User: The target is cobalamin-binding protein.

Target sequence: MDLSELVRFVVEGDADNAESFTLEALAQGIPAEDIVNTGLIPGMDIVGEKFTSREYFMPEMLVSARAMKRAMEHLRPLLVQSDGKTGPTAVCGTVTGDLHDIGISLVGMMLEGAGFEVIYLGPDNTADQFLDAMEKENAQVLCISALLTTTIKNMKGVVERAKERKIRNQMKIYVGGAPVTEKFAKDIESDGYRPDAGQGVKMIKEDLSLSGQINFIKTNHSAVQ

Starting minibinder: QREEYKKFYERLVEIVYNLIKRYKNDDDAPEFLKEIIYATYYELKNMARAYKESDPELAKLLENYADEFKAKMEEALEELENQ

Predicted complex (target, then binder):
């Protein structure tokens, strides 16, 4: 089977064919991890690139994310790790004073496509609500967004609160949203920023692999530079 | 800047209208299309809120775009459901 067709179905938002192609690939013995890594992730990467170039807008990304999620439903049970999770855990939401952010929901969906378990807190979360969820779920990644210039400062409060709790080093905190800049993200000492969901998820995957804080704890005997 | 937002708005209307037509025979299309319409509506509302203090006239324009978008797309979806 040619998994480039699955990439196309995801990019085009063809949920029915993405799902049926995935089921056929499984039936032919293609490993679920390979279907994710060579079909779904590359498809969403292309969608992210099209969004950055303004070839795609938010509605088109949502259509593609739907196709990806339809396929992922059949793959997730086959990717479960020994702790009953499919991979690392992320918490996503907007800061206090913000209501709706489709961008953070899309980040969450793309993280699910990359094998993450995602906890969606929805809008309007205090720093303590984010951090309580991080601790409750034993999560490794916190993605927060702010869409308003009046709420962007509340992102700093999340980072500062993690330091006050002395758990800042146990997590990666990523920030996003239209008013967020790379300079602001660095100034508040977050772990990173990208202007769109596709680049954001790529960065998170790379940081977890390179930093090894979560993965290297599980495999630190093999982390030889 | 206002001309860029007008073009952006007009593009969103075109995209979502074409999605409504494309999925007219999809059994779960009404639920999925409503989700897209409201997500786009809230994107426009959030853009308006971002300018509320710095450029209130632009914020009002974007709020009007959001309301117009929602009304147009809900009407288009209702027309599709009644075919």
């Amino acid at each position: 089977m040619d998994l480039s067709e699955l990439v196309r179905f995801v990019v085009e938002g063809d949920a029915d064919n993405a799902e049926s192609f995935t089921l056929e690939a499984l039936a032919q013995g293609i490993p679920a991890e390979d279907i994710v890594n060579t079909g779904l992730i590359p498809g969403m990467d292309i969608v992210g690139e099209k969004f950055t170039s303004r070839e795609y807008f938010m509605p088109e990304m949502l259509v593609s994310a739907r196709a990806m999620k339809r396929a992922m439903e059949h793959l997730r049970p086959l990717l479960v790790q020994s702790d009953g999770k499919t991979g690392p855990t992320a918490v996503c939401g907007t800061v206090t004073g913000d209501l709706h952010d489709i961008g953070i929901s899309l980040v969450g969906m793309m993280l699910e496509g990359a094998g993450f378990e995602v906890i969606y807190l929805g809008p309007d979360n205090t720093a303590d609500q984010f951090l309580d969820a991080m601790e409750k779920e034993n999560a490794q990644v916190l993605c927060i967004s702010a869409l308003l210039t009046t709420t962007i400062k509340n992102m700093k409060g999340v980072v500062e609160r993690a330091k006050e709790r002395k758990i800042r080093n146990q997590m990666k905190i990523y920030v996003g949203g239209a008013p967020v800049t790379e300079k602001f993200a660095k100034d508040i000492e977050s772990d990173g920023y990208r202007p769109d969901a596709g680049q954001g998820v790529k960065m998170i995957k790379e940081d977890l692999s390179l930093s090894g804080q979560i993965n290297f704890i599980k495999t630190n005997h093999s982390a030889v530079q | 800047q206002r001309e860029e937002y007008k073009k952006f708005y007009e593009r969103l209307v075109e995209i979502v209208y074409n999605l409504i037509k494309r999925y007219k025979n999809d059994d779960d299309a009404p639920e999925f299309l409503k989700e897209i319409i409201y997500a786009t509506y809230y994107e426009l509302k959030n853009m308006a809120r971002a300018y509320k203090e710095s450029d209130p006239e632009l914020a009002k324009l974007l709020e009007n775009y959001a309301d117009e978008f929602k009304a147009k797309m809900e009407e288009a979806l209702e027309e599709l459901e009644n075919q």

Expert: Every structure and effect on binding here is computed, not measured in an experiment.

User: What's the binding outcome of Y23N+D26L+I36R+E53N?

Expert: A large predicted reduction, with no reliable pose. In the starting binder, Tyr23 hydrogen-bonds to target Gly13, Asp26 pairs with target Arg66, and Ile36 rests on target Pro59 and Leu62. Removing the acid and pushing a charge into that hydrophobic patch are both plausible costs.

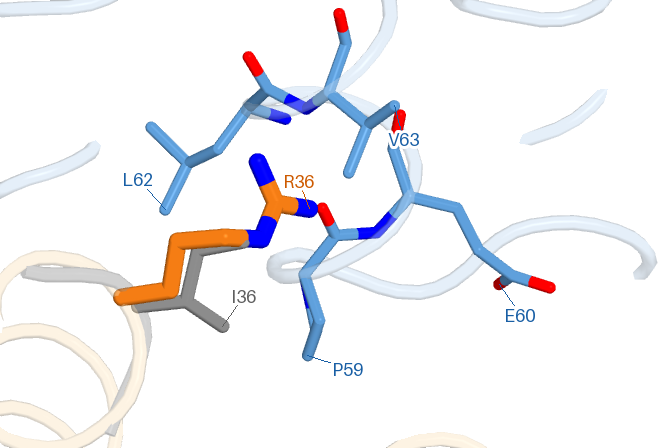
I36R overlaid on the earlier pose near target Pro59, Glu60, Leu62 and Val63, with the old side chain gray, the new orange and target residues blue. Dashes in these pictures mark polar contacts in a single prediction; the text goes by what most predictions agree on, which may be fewer bonds.

User: I'm tempted to drop L12F+R49Q+A50S+E53I. Would I miss a better binder?

Expert: No, predicted binding declines. Phe12 keeps leucine's contact with target Phe57 but loses Pro59, perhaps fitting less snugly. Gln49 moves from target Leu148 to Leu99, while positions 50 and 53 stay off the interface.

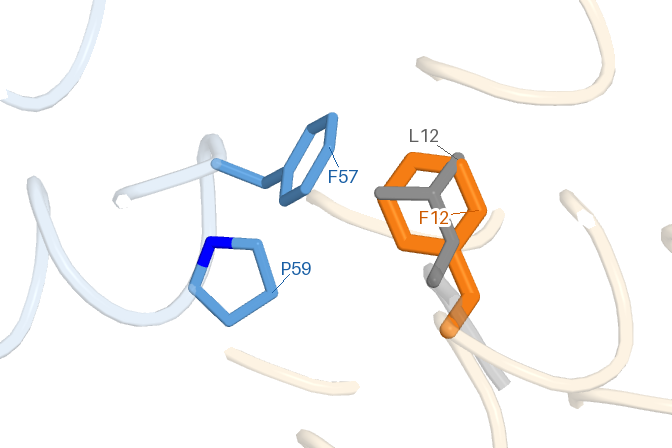
L12F beside target Phe57 and Pro59.

User: Could Y38E+T40G boost affinity?

Expert: Yes, it is predicted to, and this becomes the parent sequence. Glu38 only grazes target Ile102, and Gly40, like threonine, only grazes Pro59. Binder Ala39 gains target Met58 and Pro59, and Ile36 gains Val63, though Ile15 loses Pro59. Smaller side chains may let the second helix settle closer.

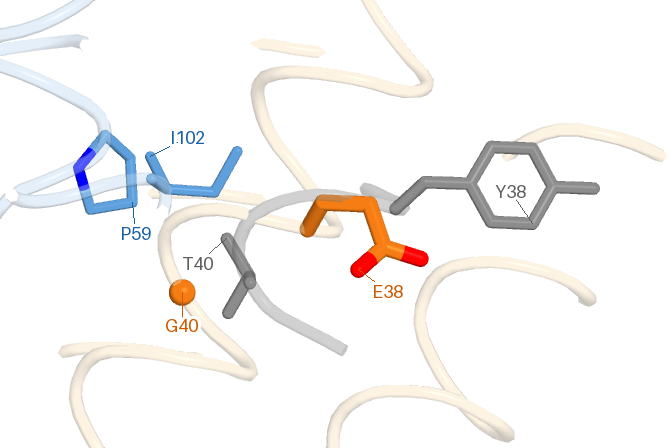
T40G and Y38E with target Pro59 and Ile102.

User: Would you expect R11W+A39F+Y42L+R49E to loosen the hold?

Expert: Yes, greatly, and no dependable pose emerges. Binder Ala39 sits against target Met58 and Pro59, where phenylalanine probably lacks room. The round also removes Arg11, which hydrogen-bonds to target Glu55, and Tyr42, which covers target Ile102, so the cause is unresolved.

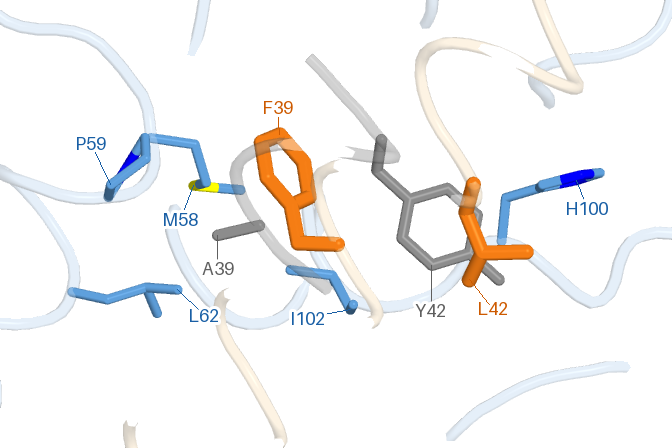
A39F and Y42L among target Met58, Pro59, Leu62, His100 and Ile102.

User: How does binding shift, if at all, with D28E+F32T+E38K+A39S?

Expert: Sharply downward in the model. Glu28 fails to keep aspartate's salt bridge to target Arg66, Thr32 loses target Val63, Ser39 loses target Pro59, and Lys38 makes no lasting contact. Polar replacements at 32 and 39 may suit this hydrophobic surface poorly.

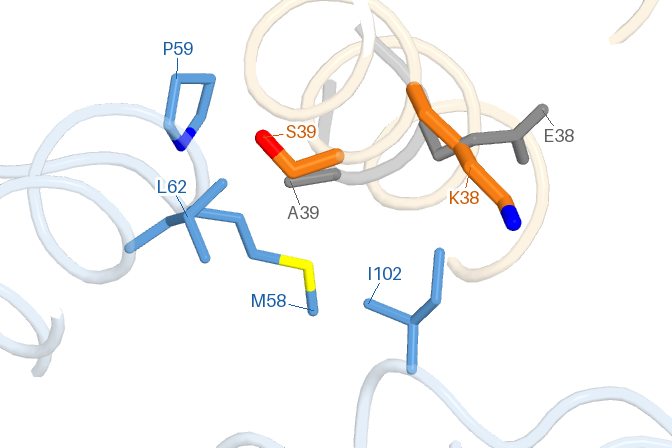
A39S and E38K near target Met58, Pro59, Leu62 and Ile102.

User: What does F32Y+E35Q do to binding?

Expert: No meaningful shift is predicted, so the parent sequence stays. Tyr32 still lies against target Arg66 but loses Val63, a contact apparently dispensable here. Gln35 brushes target Leu62, as glutamate does.

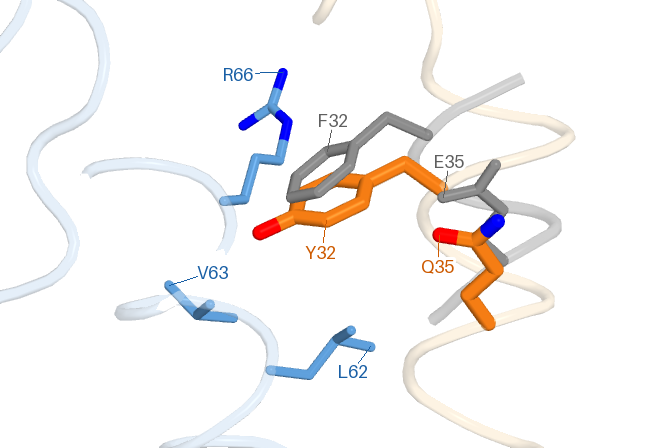
F32Y and E35Q with target Leu62, Val63 and Arg66.

User: Would skipping L19W+F32Q+Y42H+R49Y mean missing a better binder?

Expert: No, predicted binding falls steeply. Trp19 keeps target Val63 but loses Pro59, and binder Leu12, Val16 and Tyr23 also shed contacts, suggesting that the bulky ring displaces the first helix. Gln32 hydrogen-bonds to target Arg66 and His42 retains Ile102, without rescuing the combination.

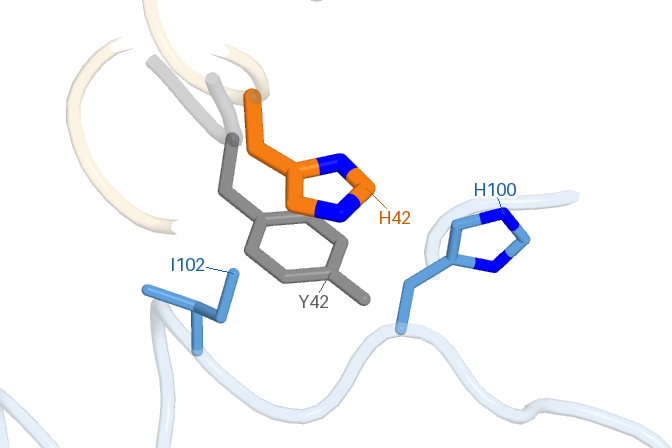
Y42H beside target His100 and Ile102.

User: Could D28K+R49I raise affinity?

Expert: No, it likely stays level. Lys28 gives up the salt bridge to target Arg66, while Ile49 nestles against target Leu147 and Ala178, which arginine only skims. The loss and gain may cancel, or both may be minor.

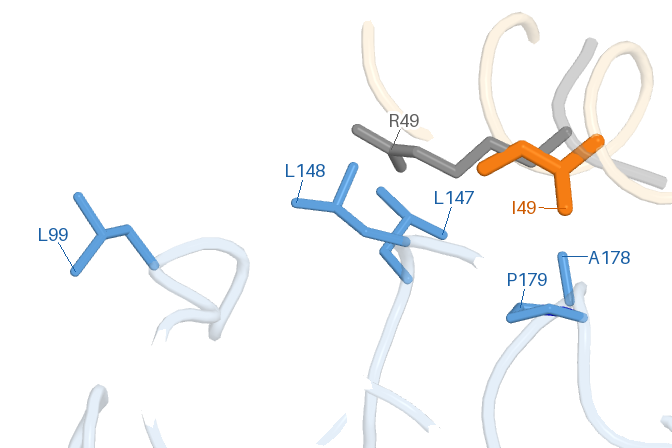
R49I among target Leu99, Leu147, Leu148, Ala178 and Pro179.

User: Would F8L+E35T+E38L+Y42W weaken the grip?

Expert: No, the modelled grip is about the same. Leu8 preserves contact with target Phe57, and Thr35 reaches target Met109. Trp42 leaves target Ile102, but Leu38 now covers it, possibly compensating.

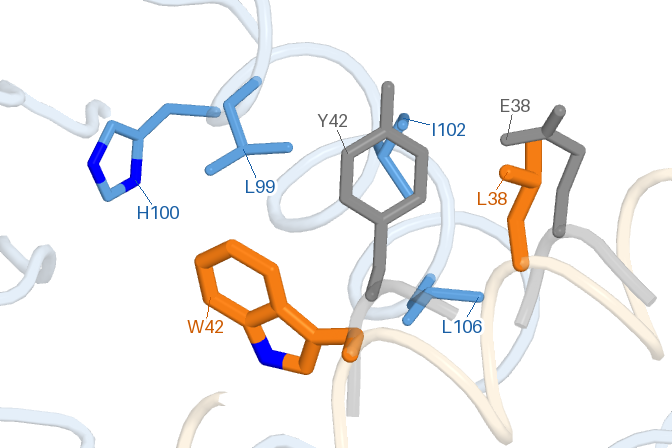
Y42W and E38L near target Leu99, His100, Ile102 and Leu106.

User: Which way does binding move with R11E+A39L+E43L+R49H?

Expert: Far downward in the prediction, with no trustworthy pose. Leucine may crowd Ala39's close fit against target Met58 and Pro59. At binder position 43, its side chain cannot reproduce glutamate's hydrogen bond to the target's Met58 backbone.

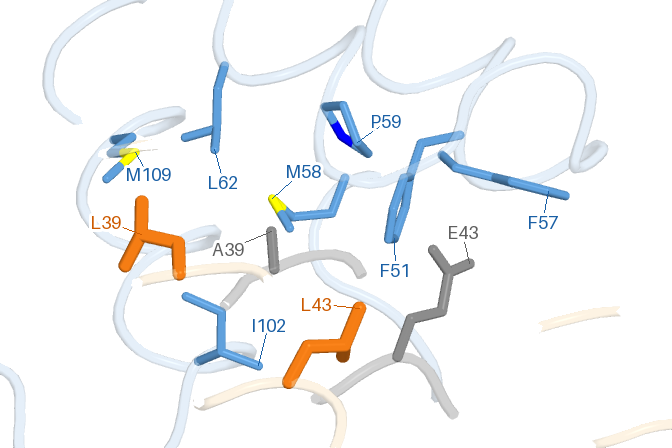
A39L and E43L with target Phe57, Met58, Pro59 and Leu62.

User: What's the outcome of R11E+A50F?

Expert: Little computed change. Glu11 loses arginine's hydrogen bond to the target's Glu55 backbone but stays against Phe57, and Phe50 makes no stable contact. That bond seems expendable, which points to the other replacements in the previous round.

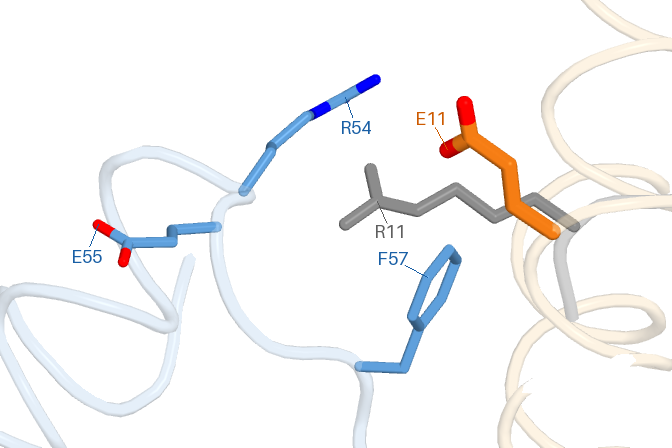
R11E beside target Arg54, Glu55 and Phe57.

User: If I leave out I15V+V16W+L19A+A50R, do I lose a better binder?

Expert: No, predicted binding drops. Val15 trades target Phe57 for Pro59, Trp16 loses Pro59, and Ala19 is apparently too short to reach Pro59 or Val63. Arg50 also brings positive charge near target Arg54. New polar contacts from binder Arg11 and Arg22 don't make up the difference.

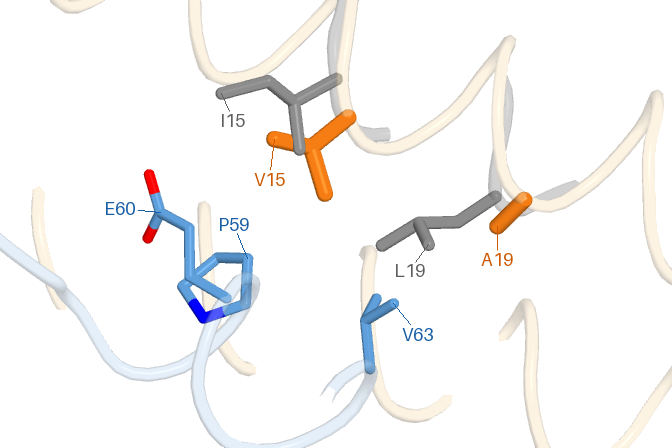
I15V and L19A near target Pro59, Glu60 and Val63, with the old binder overlaid on the new pose.

User: Could L12I+Y23H+F32L+R49E strengthen binding?

Expert: Yes, the model favors it, and it becomes the parent sequence. Glu49 lies against target Leu147, Leu148 and Ala178 and hydrogen-bonds to the Thr149 backbone, a plausible source of the gain. Ile12 retains target Phe57, and Leu32 retains Arg66. His23 loses tyrosine's hydrogen bond to the target's Gly13 backbone, but binder Arg22 takes it up.

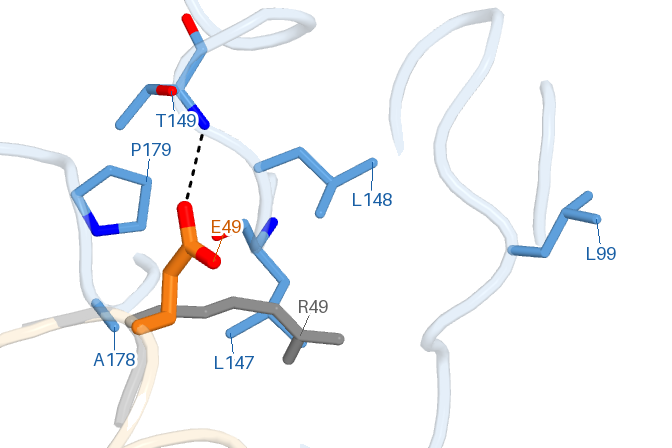
R49E among target Leu147, Leu148, Thr149 and Ala178.

User: Would you expect L32M+I36T+N46R+E49D to loosen the hold?

Expert: Yes, the predicted hold loosens. Asp49 loses glutamate's contacts, probably because it is shorter. The more polar Thr36 only skims target Val63, Arg46 swaps target Leu147 for Met58, and Met32 keeps Arg66.

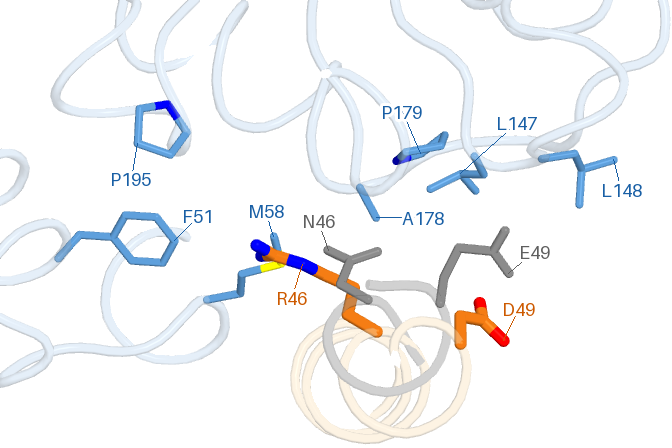
E49D and N46R near target Met58, Leu147, Leu148 and Ala178.

User: Can you tell me how binding shifts with L19H+D26A+L32V+E43H?

Expert: It shifts strongly downward in the model, leaving the pose uncertain. Histidine is a more polar substitute for Leu19 against target Pro59 and Val63, Ala26 cannot pair with target Arg66, and His43 may fit poorly at target Met58. Any of these could contribute.

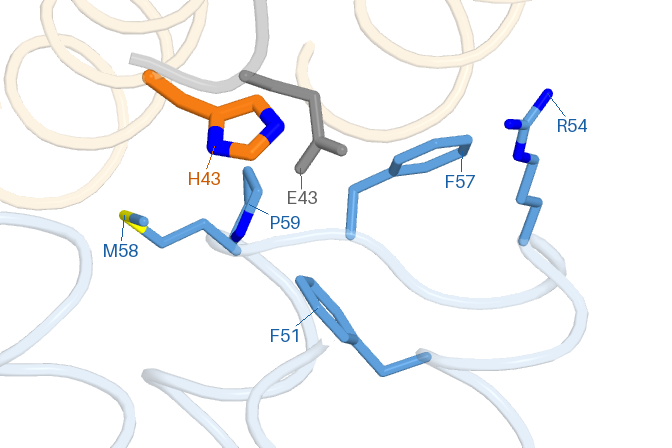
E43H with target Phe51, Arg54, Phe57, Met58 and Pro59.

User: What's the binding outcome of E35Q+E43N?

Expert: Essentially no predicted shift. Asn43 preserves glutamate's contacts with target Phe57 and Met58, including the backbone hydrogen bond, so a negative charge seems unnecessary there. Gln35 touches the target only lightly.

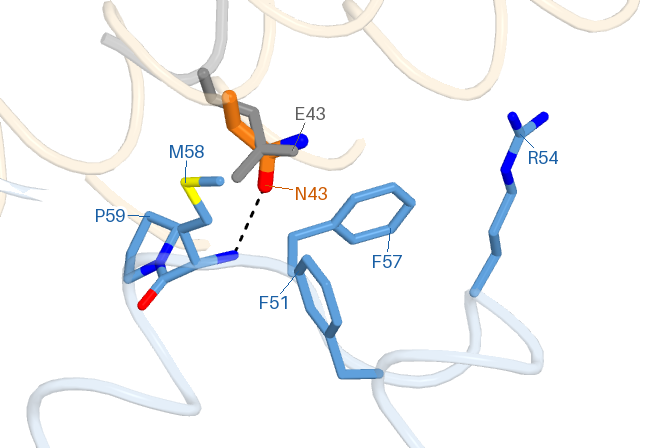
E43N with target Phe51, Arg54, Phe57, Met58 and Pro59.

User: Would dropping V16S+E35K+N46S+M47Y mean missing a better binder?

Expert: Yes, it is predicted to bind better and becomes the parent sequence. Tyr47 rests against target Arg54 and hydrogen-bonds to it, where methionine hardly reaches. Lys35 settles on target Leu62. These gains may outweigh lighter contacts at Ser16 and Ser46 and the loss of binder Glu49's hydrogen bond.

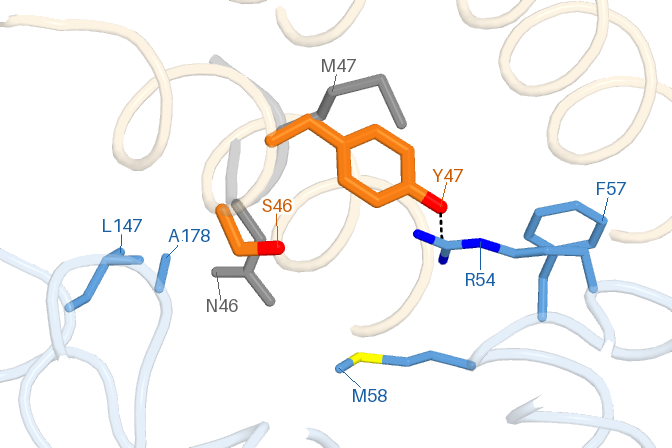
N46S and M47Y near target Arg54, Phe57, Met58, Leu147 and Ala178.

User: Could S16R+Y47E boost affinity?

Expert: No, it likely reduces it greatly. Glu47 forms a salt bridge with target Arg54 but loses the ring's packing, and Arg16 finds no steady partner. Binder Leu19, Arg22 and Tyr42 also lose contacts. Charge pairing may be a poor substitute for tyrosine, though Arg16 could be responsible instead.

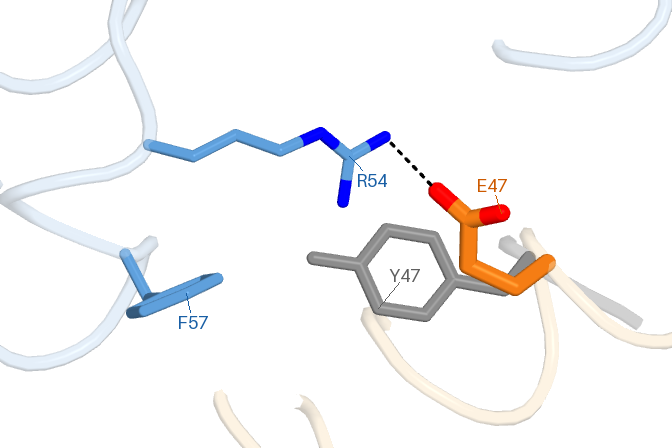
Y47E beside target Arg54 and Phe57.

User: Which design comes out best, and what does this target want?

Expert: The best combines Y38E+T40G, L12I+Y23H+F32L+R49E and V16S+E35K+N46S+M47Y. Its predicted binding is far better than the start's, with a confidently modelled interface.

Final sequence: QREEYKKFYERIVEISYNLIKRHKNDDDAPELLKKIIEAGYYELKSYAEAYKESDPELAKLLENYADEFKAKMEEALEELENQ

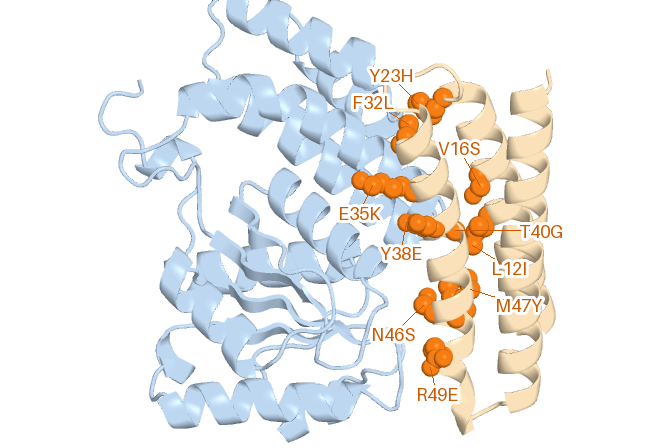
The final complex, with the target pale blue, the binder pale orange and side chains differing from the start as orange spheres.

The predictions favor hydrophobic cover over target Phe57, Met58, Pro59 and Val63, supplied by binder Phe8, Ile12, Ile15, Leu19, Ile36 and a small Ala39. Binder Tyr42 extends that cover to target Ile102 and Leu147. Around it, they favor glutamate or asparagine at binder position 43 for the target's Met58 backbone, Tyr47 against target Arg54, and the reach of Glu49 toward target Leu147 and Leu148. Binder Arg22 bonds to the target backbone at Glu12 and Gly13, while Asp26 and Asp28 pair with target Arg66, Asp28 appearing more expendable.

Because replacements come in groups, individual roles remain inferences. With that limit, the predictions favor avoiding bulk at binder position 39, polar residues at 36, large size changes or added polarity at 19, and the loss of Asp26.